This site on a beta-galactosidase C-terminal domain-containing protein poses a mixed chemical problem: aliphatic side chains and a proline-rich loop lie among charged groups and exposed backbone. A binder, here an antibody Fv, must cover nonpolar surface while compensating the polar groups it removes from water. All structures and binding effects described are computational predictions, not experimental measurements.

Target: MPDTSNLFHVSSVLNRQSIAQHGLDWTRMGAARGIAGSRRPEVEGIFVCRGEEEVGFFLQINNTGGPVDIWSVDGVDEGSLLDNGSGLVYLPGRIPAAGVRLVRSDVPPQLGS

Starting Fv: VH: EVQLVQSGAEVKKPGASVKVSCKASGYTSTIVPYHWVRQAPGQGLEWIGGIWLYNGYAYYRRKFQGRVTMTADTSTSTVYMELSSLRSEDTAVYYCAREPDLSSPSPNALLYWGQGTLVTVSS VL: DVQVTQSPSSLSASVGDRVTITCRSSQSLESGTGYDYLSWYLHKPGKAPQLLIYDASNRASGVPDRFSGSGSGTDFTLTISSLQPEDFATYYCLQTLETPFTFGQGTKVEIK

Co-folded model of the target and the binder:
């Protein structure tokens, strides 16, 4: 088996079935509030975590009120990622279903830290 | 290599409490859950509960609810399980286990295991 | 709670035998994402359990290819194609779809 990607995406469990069926598509990400609580996408694209440290950051800012999933993403060139101006990166496109795999489900929200 | 090292064997009387530690070393992650599993003599493996290291969120099998407390110390990469109101049927080997890192091809499985801690409850 | 039931509870076999152990879940362990939340473990007295198979059919790193897993949904099988002396142990399936996580009751594989 090839190793998994070191790129990840964190999303509400409410998006699980859509992501599994359609991949990551920012125009479909309306089932729950974004990780930072926004009802509108901050960027036209898919936020990408580079390694576990960035996943940890997204888990700490998780204000969706509920559990999240962690997906591995494949087929993404890190050089194509764009900076949102705050040190977070995103892919200005879509990731097909074949390029995502659920690696952790139902990760609980941050408890009052 | 990730290693889980547990505290040593304990002998307790009924009604006492026991606290078992599990220290992770090697490359460790704070965002994967740890689990506690036990095996009583002549019995199979029994999941007790789990804890997410990064936020301390713990969850338990119903039969242990109210008697078990799991805690974590992220600064030392150590998780703890405390079982109170001990009974003779709590005599078992207690294992800690950890899920793989996110980059591993074996997610949602118990990949790393501690060596086990024998807890004996006898009058 | 999700229940998983193993069969048989024990078996006797000789080195070289093909061994098959089954695990049946009270509900589907596939969550609509193509992942089956079922794993298999080997456990010997005095040692920690060892992960053999995850996601129903994938061998963990370092596990010999004589071990294979198959099945999906509610019915799962662990197969040892040619039993070796080090394979005499107790085998467990574990469902991790939802809490509480539940092990099967175990299958003890003994030397004939």

Numbering is sequential along each chain. Each trial modifies the reference, the best design so far.

## Trial 1: heavy-chain Y54F

With heavy-chain Y54F included, the Fv is predicted to outbind the starting design. This CDR-H2 ring still lies against target L59 and V107 but gives up its hydrogen bond to the target P108 backbone. Heavy-chain N55 now bonds to that backbone and touches target Q110, plausibly making the hydroxyl dispensable. The mutation is carried forward.

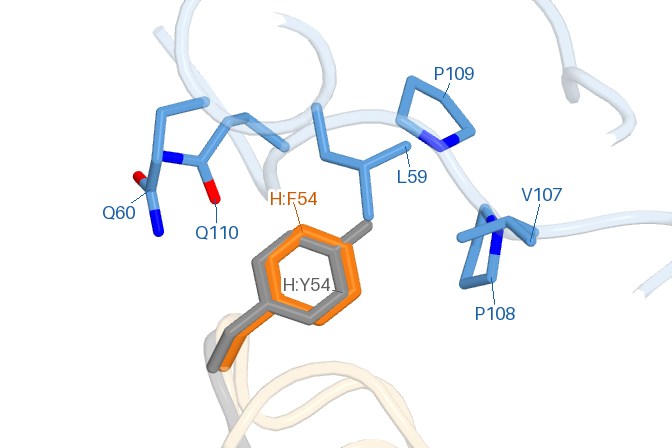
Heavy-chain Y54F near target L59, V107 and P108, with the old side chain gray, the new one orange and target residues blue. Each close-up shows one of several predicted models, with close polar atoms joined by dashes; a bond that most other predictions lack is treated as absent in the text.

## Trial 2: heavy-chain S29R and I31N

Modelling suggests that heavy-chain S29R with I31N severely hinders recognition. In the reference CDR-H1, S29 hydrogen-bonds to target E52, and I31 rests on target E52, V55 and L59. The variant cannot be placed reliably. Asparagine may suit that largely nonpolar patch poorly, but this trial does not separate the mutations. Neither is kept.

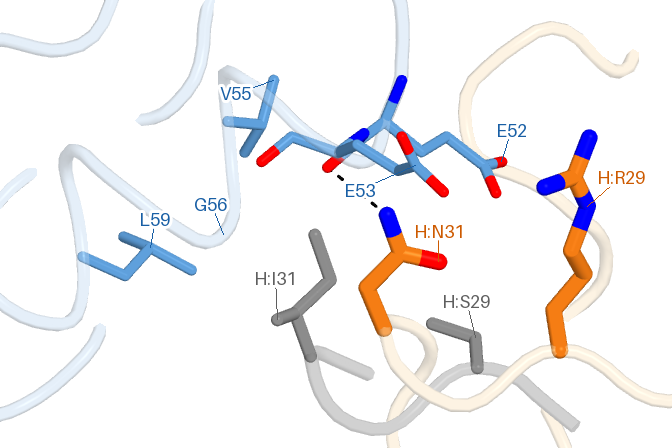
Heavy-chain S29R and I31N near target E52, V55 and L59.

## Trial 3: heavy-chain F54R and Y57K

In the heavy-chain F54R and Y57K mutant, predicted binding is greatly diminished. The original CDR-H2 rings cover target L59 and V107, and target P108 and L111, respectively. Flexible cations probably replace them poorly on such hydrophobic surface, although no dependable structure emerges to show this. The reference stands.

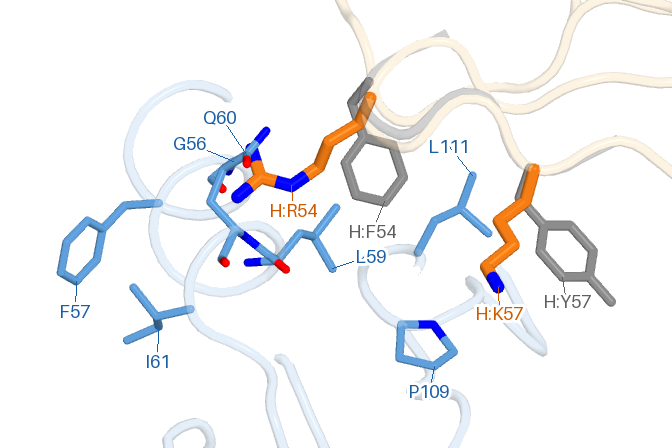
Heavy-chain F54R and Y57K, laid onto the earlier design's pose, near target L59, P109 and L111.

## Trial 4: heavy-chain E99S

When heavy-chain E99S is introduced, computed binding declines sharply. The CDR-H3 glutamate forms a salt bridge with target R104, and serine has neither its charge nor its reach. The variant's binding mode is uncertain, but losing this ion pair is the likely cause. Glutamate is retained.

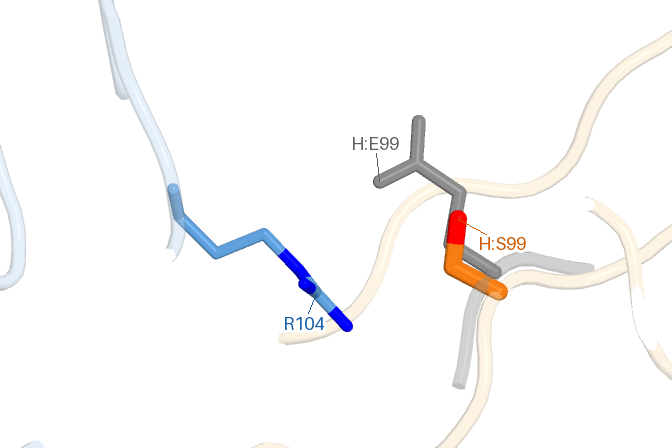
Heavy-chain E99S beside target R104.

## Trial 5: heavy-chain W52Y and F54Y

Heavy-chain W52Y with F54Y is expected to weaken binding. Both CDR-H2 positions lose contact with target V107, and the hydrogen bond to the target P108 backbone passes from heavy-chain N55 back to Y54. Reversing trial 1 probably contributes, while the cost of the smaller ring at position 52 is not isolated. Both mutations are dropped.

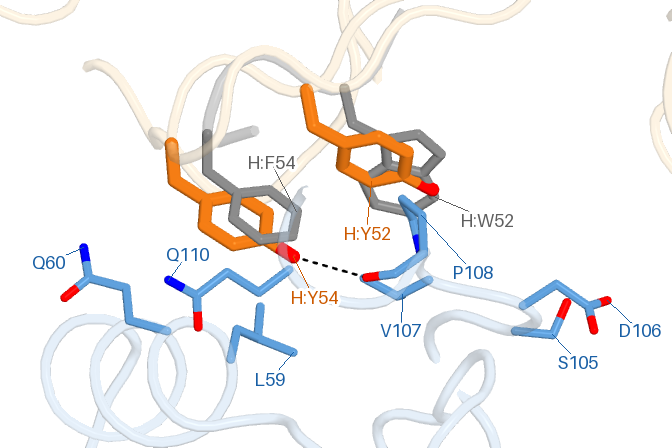
Heavy-chain W52Y and F54Y near target L59, V107 and P108.

## Trial 6: light-chain G32A and Y37L

For light-chain G32A with Y37L, the predicted result is a gain over the reference. In CDR-L1, G32 only grazes target A20, whereas alanine rests against target R16. Position 37 trades a marginal contact with target L102 for one with R101. Heavy-chain P107 and light-chain T33 also meet target R101, and heavy-chain N108 hydrogen-bonds to the target V103 backbone. Together the mutations may seat CDR-L1 and CDR-H3 more closely, and both enter the reference.

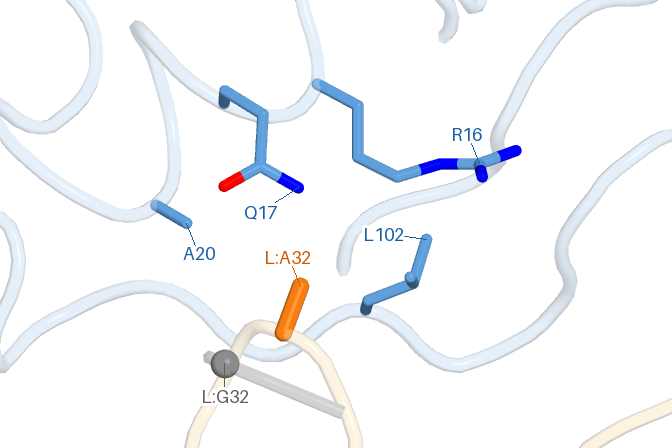
Light-chain G32A near target R16, Q17 and A20.

## Trial 7: heavy-chain W52V and P107D

With heavy-chain W52V and P107D included, the Fv is predicted to fall far short of the reference. The CDR-H2 tryptophan covers target V107 and P108, and the CDR-H3 proline lies on target R101 and V103. No reliable complex is obtained for the variant. Valine may leave a gap, and aspartate may be costly to bury. Neither is adopted.

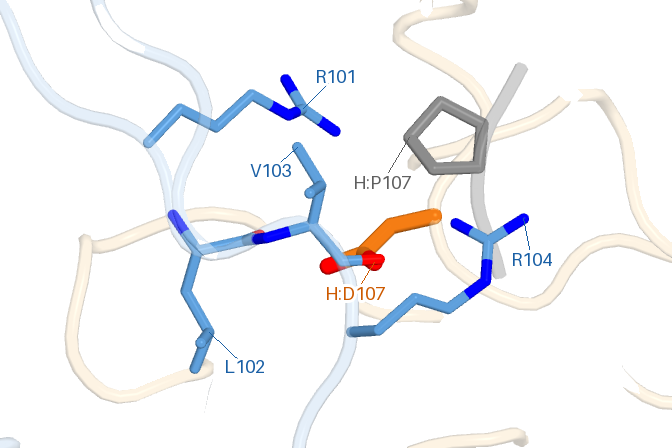
Heavy-chain P107D near target R101, V103 and R104.

## Trial 8: heavy-chain P100G

Modelling suggests that heavy-chain P100G has little effect on recognition. This CDR-H3 position hydrogen-bonds to target R104 through its backbone, as glycine still does. Heavy-chain P33 gains contact with target R104 while heavy-chain P107 leaves target R101, perhaps an even exchange. The reference is unchanged.

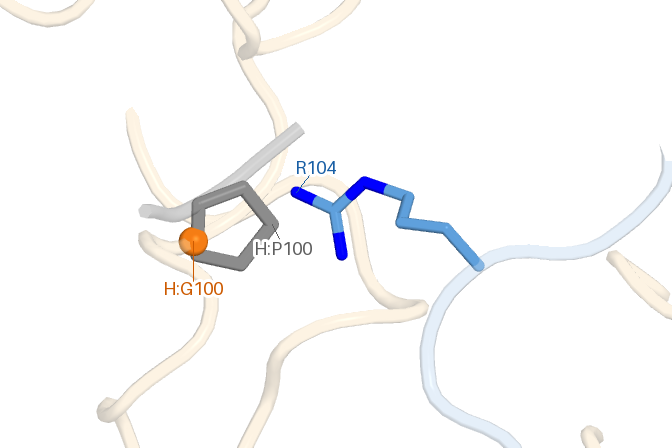
Heavy-chain P100G beside target R104.

## Trial 9: heavy-chain Y57S and light-chain D55K

In the mutant combining heavy-chain Y57S and light-chain D55K, predicted binding is diminished. Serine still touches target P108, but the CDR-L2 salt bridge to target R101 disappears, and lysine finds no lasting partner. Heavy-chain P107 also leaves target R101, and heavy-chain N108 loses its bond to target V103. Charge reversal and ring removal could both contribute, and neither is kept.

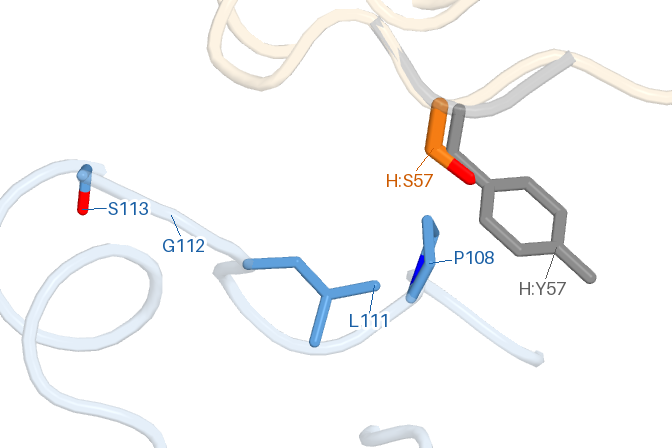
Heavy-chain Y57S near target P108 and L111.

## Trial 10: heavy-chain P105E

When heavy-chain P105E is introduced, computed binding holds steady. Proline and glutamate alike only brush target R101 from this CDR-H3 position, and the added charge forms no salt bridge. Proline stays.

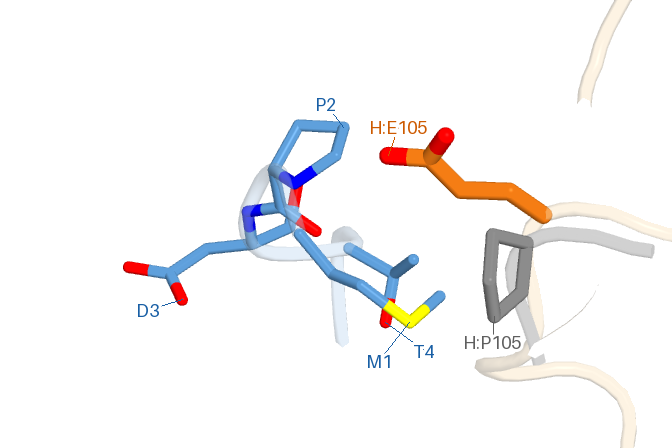
Heavy-chain P105E near target P2, D3 and T4.

## Trial 11: heavy-chain P105W

Heavy-chain P105W is expected to leave binding essentially unchanged. Where proline skims target R101, the indole reaches target P2 and T4. Heavy-chain P107, however, loses contact with target R101 and V103, which may cancel any benefit. The reference stands.

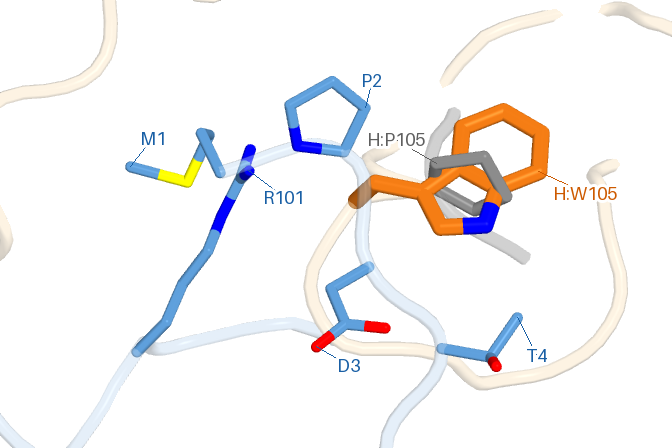
Heavy-chain P105W near target P2, T4 and R101.

## Trial 12: heavy-chain P100G and light-chain S31N

For heavy-chain P100G with light-chain S31N, the predicted result is a gain over the reference. The CDR-L1 serine has no stable partner, whereas the longer asparagine hydrogen-bonds to the target L102 backbone. Glycine keeps the backbone bond to target R104, which heavy-chain P33 and W52 now also touch, while heavy-chain P107 leaves target R101. Because P100G alone is neutral, the gain probably comes from S31N, by itself or with help from glycine. Both are carried forward.

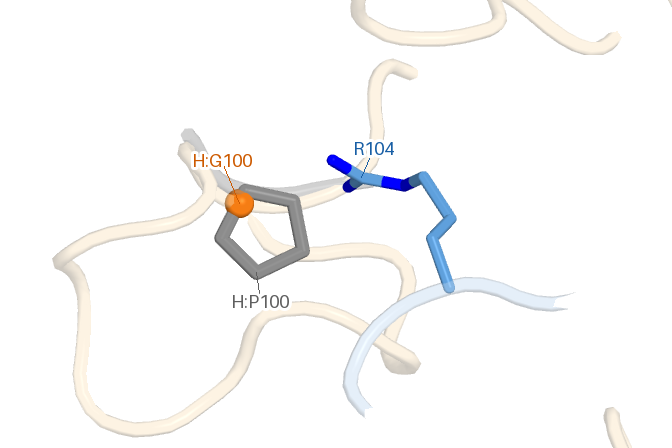
Heavy-chain P100G beside target R104.

## Trial 13: heavy-chain I31E and light-chain D55W

With heavy-chain I31E and light-chain D55W included, the Fv is predicted to underperform the reference. Glutamate touches target G56 and L59 but loses isoleucine's contacts with target E52 and V55, possibly through charge repulsion. Tryptophan lies against target R101 and V103 but cannot replace the salt bridge. Hydrogen bonds from heavy-chain S29 to target E52 and from the heavy-chain P107 backbone to target R104 also disappear. Either mutation could be responsible, and both are dropped.

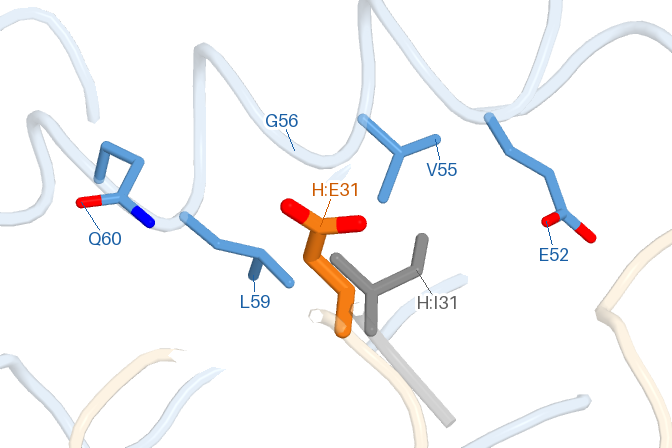
Heavy-chain I31E near target E52, V55, G56 and L59.

## Trial 14: heavy-chain S29R and S103T

Modelling suggests that heavy-chain S29R with S103T scarcely affects recognition. Arginine replaces the hydrogen bond to target E52 with a salt bridge, and the CDR-H3 threonine settles against target F8, which serine only grazes. These added contacts do not explain the flat outcome. Tolerance of arginine here points to I31N as the likelier liability in trial 2. The reference is unchanged.

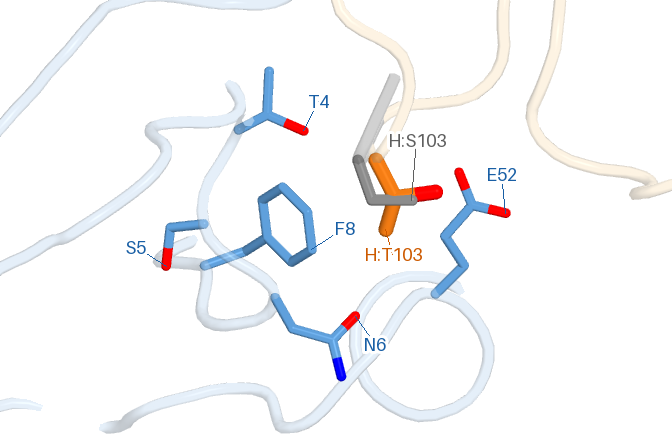
Heavy-chain S103T near target N6, F8 and E52.

## Trial 15: heavy-chain S29K and light-chain Y35Q

In the mutant combining heavy-chain S29K and light-chain Y35Q, predicted binding is preserved. Lysine forms a salt bridge with target E52, and the CDR-L1 glutamine maintains tyrosine's contact with target R101. The heavy-chain S103 backbone gains a bond to target E52, while light-chain T33 loses packing against target L102. These changes may balance, and neither mutation is adopted.

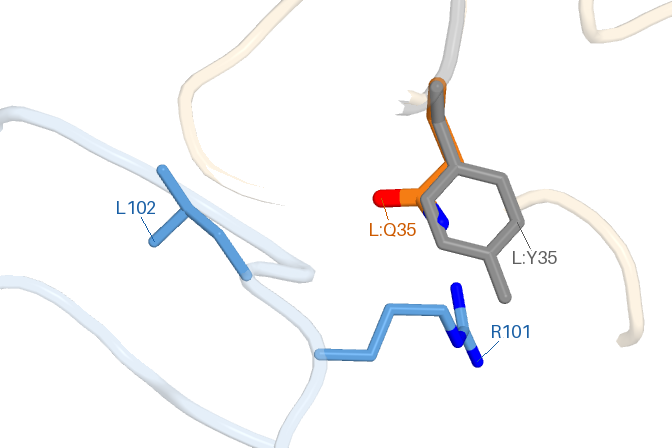
Light-chain Y35Q near target R101 and L102.

## What the predictions favor

The best design is that of trial 12, carrying heavy-chain Y54F and P100G with light-chain S31N, G32A and Y37L. It is predicted to bind far better than the start, with moderate confidence in the modelled interface.

Final Fv: VH: EVQLVQSGAEVKKPGASVKVSCKASGYTSTIVPYHWVRQAPGQGLEWIGGIWLFNGYAYYRRKFQGRVTMTADTSTSTVYMELSSLRSEDTAVYYCAREGDLSSPSPNALLYWGQGTLVTVSS VL: DVQVTQSPSSLSASVGDRVTITCRSSQSLENATGYDLLSWYLHKPGKAPQLLIYDASNRASGVPDRFSGSGSGTDFTLTISSLQPEDFATYYCLQTLETPFTFGQGTKVEIK

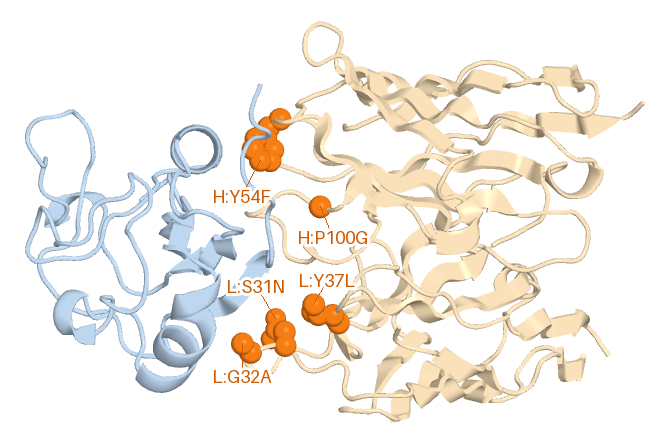
The final complex, with the target pale blue, the binder pale orange and side chains that differ from the start as orange spheres.

The predictions favor acidic partners for the target's strand arginines: heavy-chain E99 for R104 and, less directly tested, light-chain D55 for R101. Light-chain N31 and heavy-chain N108 hydrogen-bond to the backbone of that strand, and light-chain A32 and L37 are favored as a pair.

The nonpolar surface appears to want aliphatic heavy-chain I31 against target V55 and L59, and aromatic heavy-chain W52, F54 and Y57 over target V107, P108 and L111. Heavy-chain P107 covers target V103, and heavy-chain L102, never varied, lies against target F8, V55 and I70.

Variants that remove those acids, or put polar or charged groups at the tested packing positions, fare worse, although most carry paired mutations. Cations at heavy-chain position 29, and added negative charge or bulk at heavy-chain position 105, can be accommodated but bring no predicted advantage.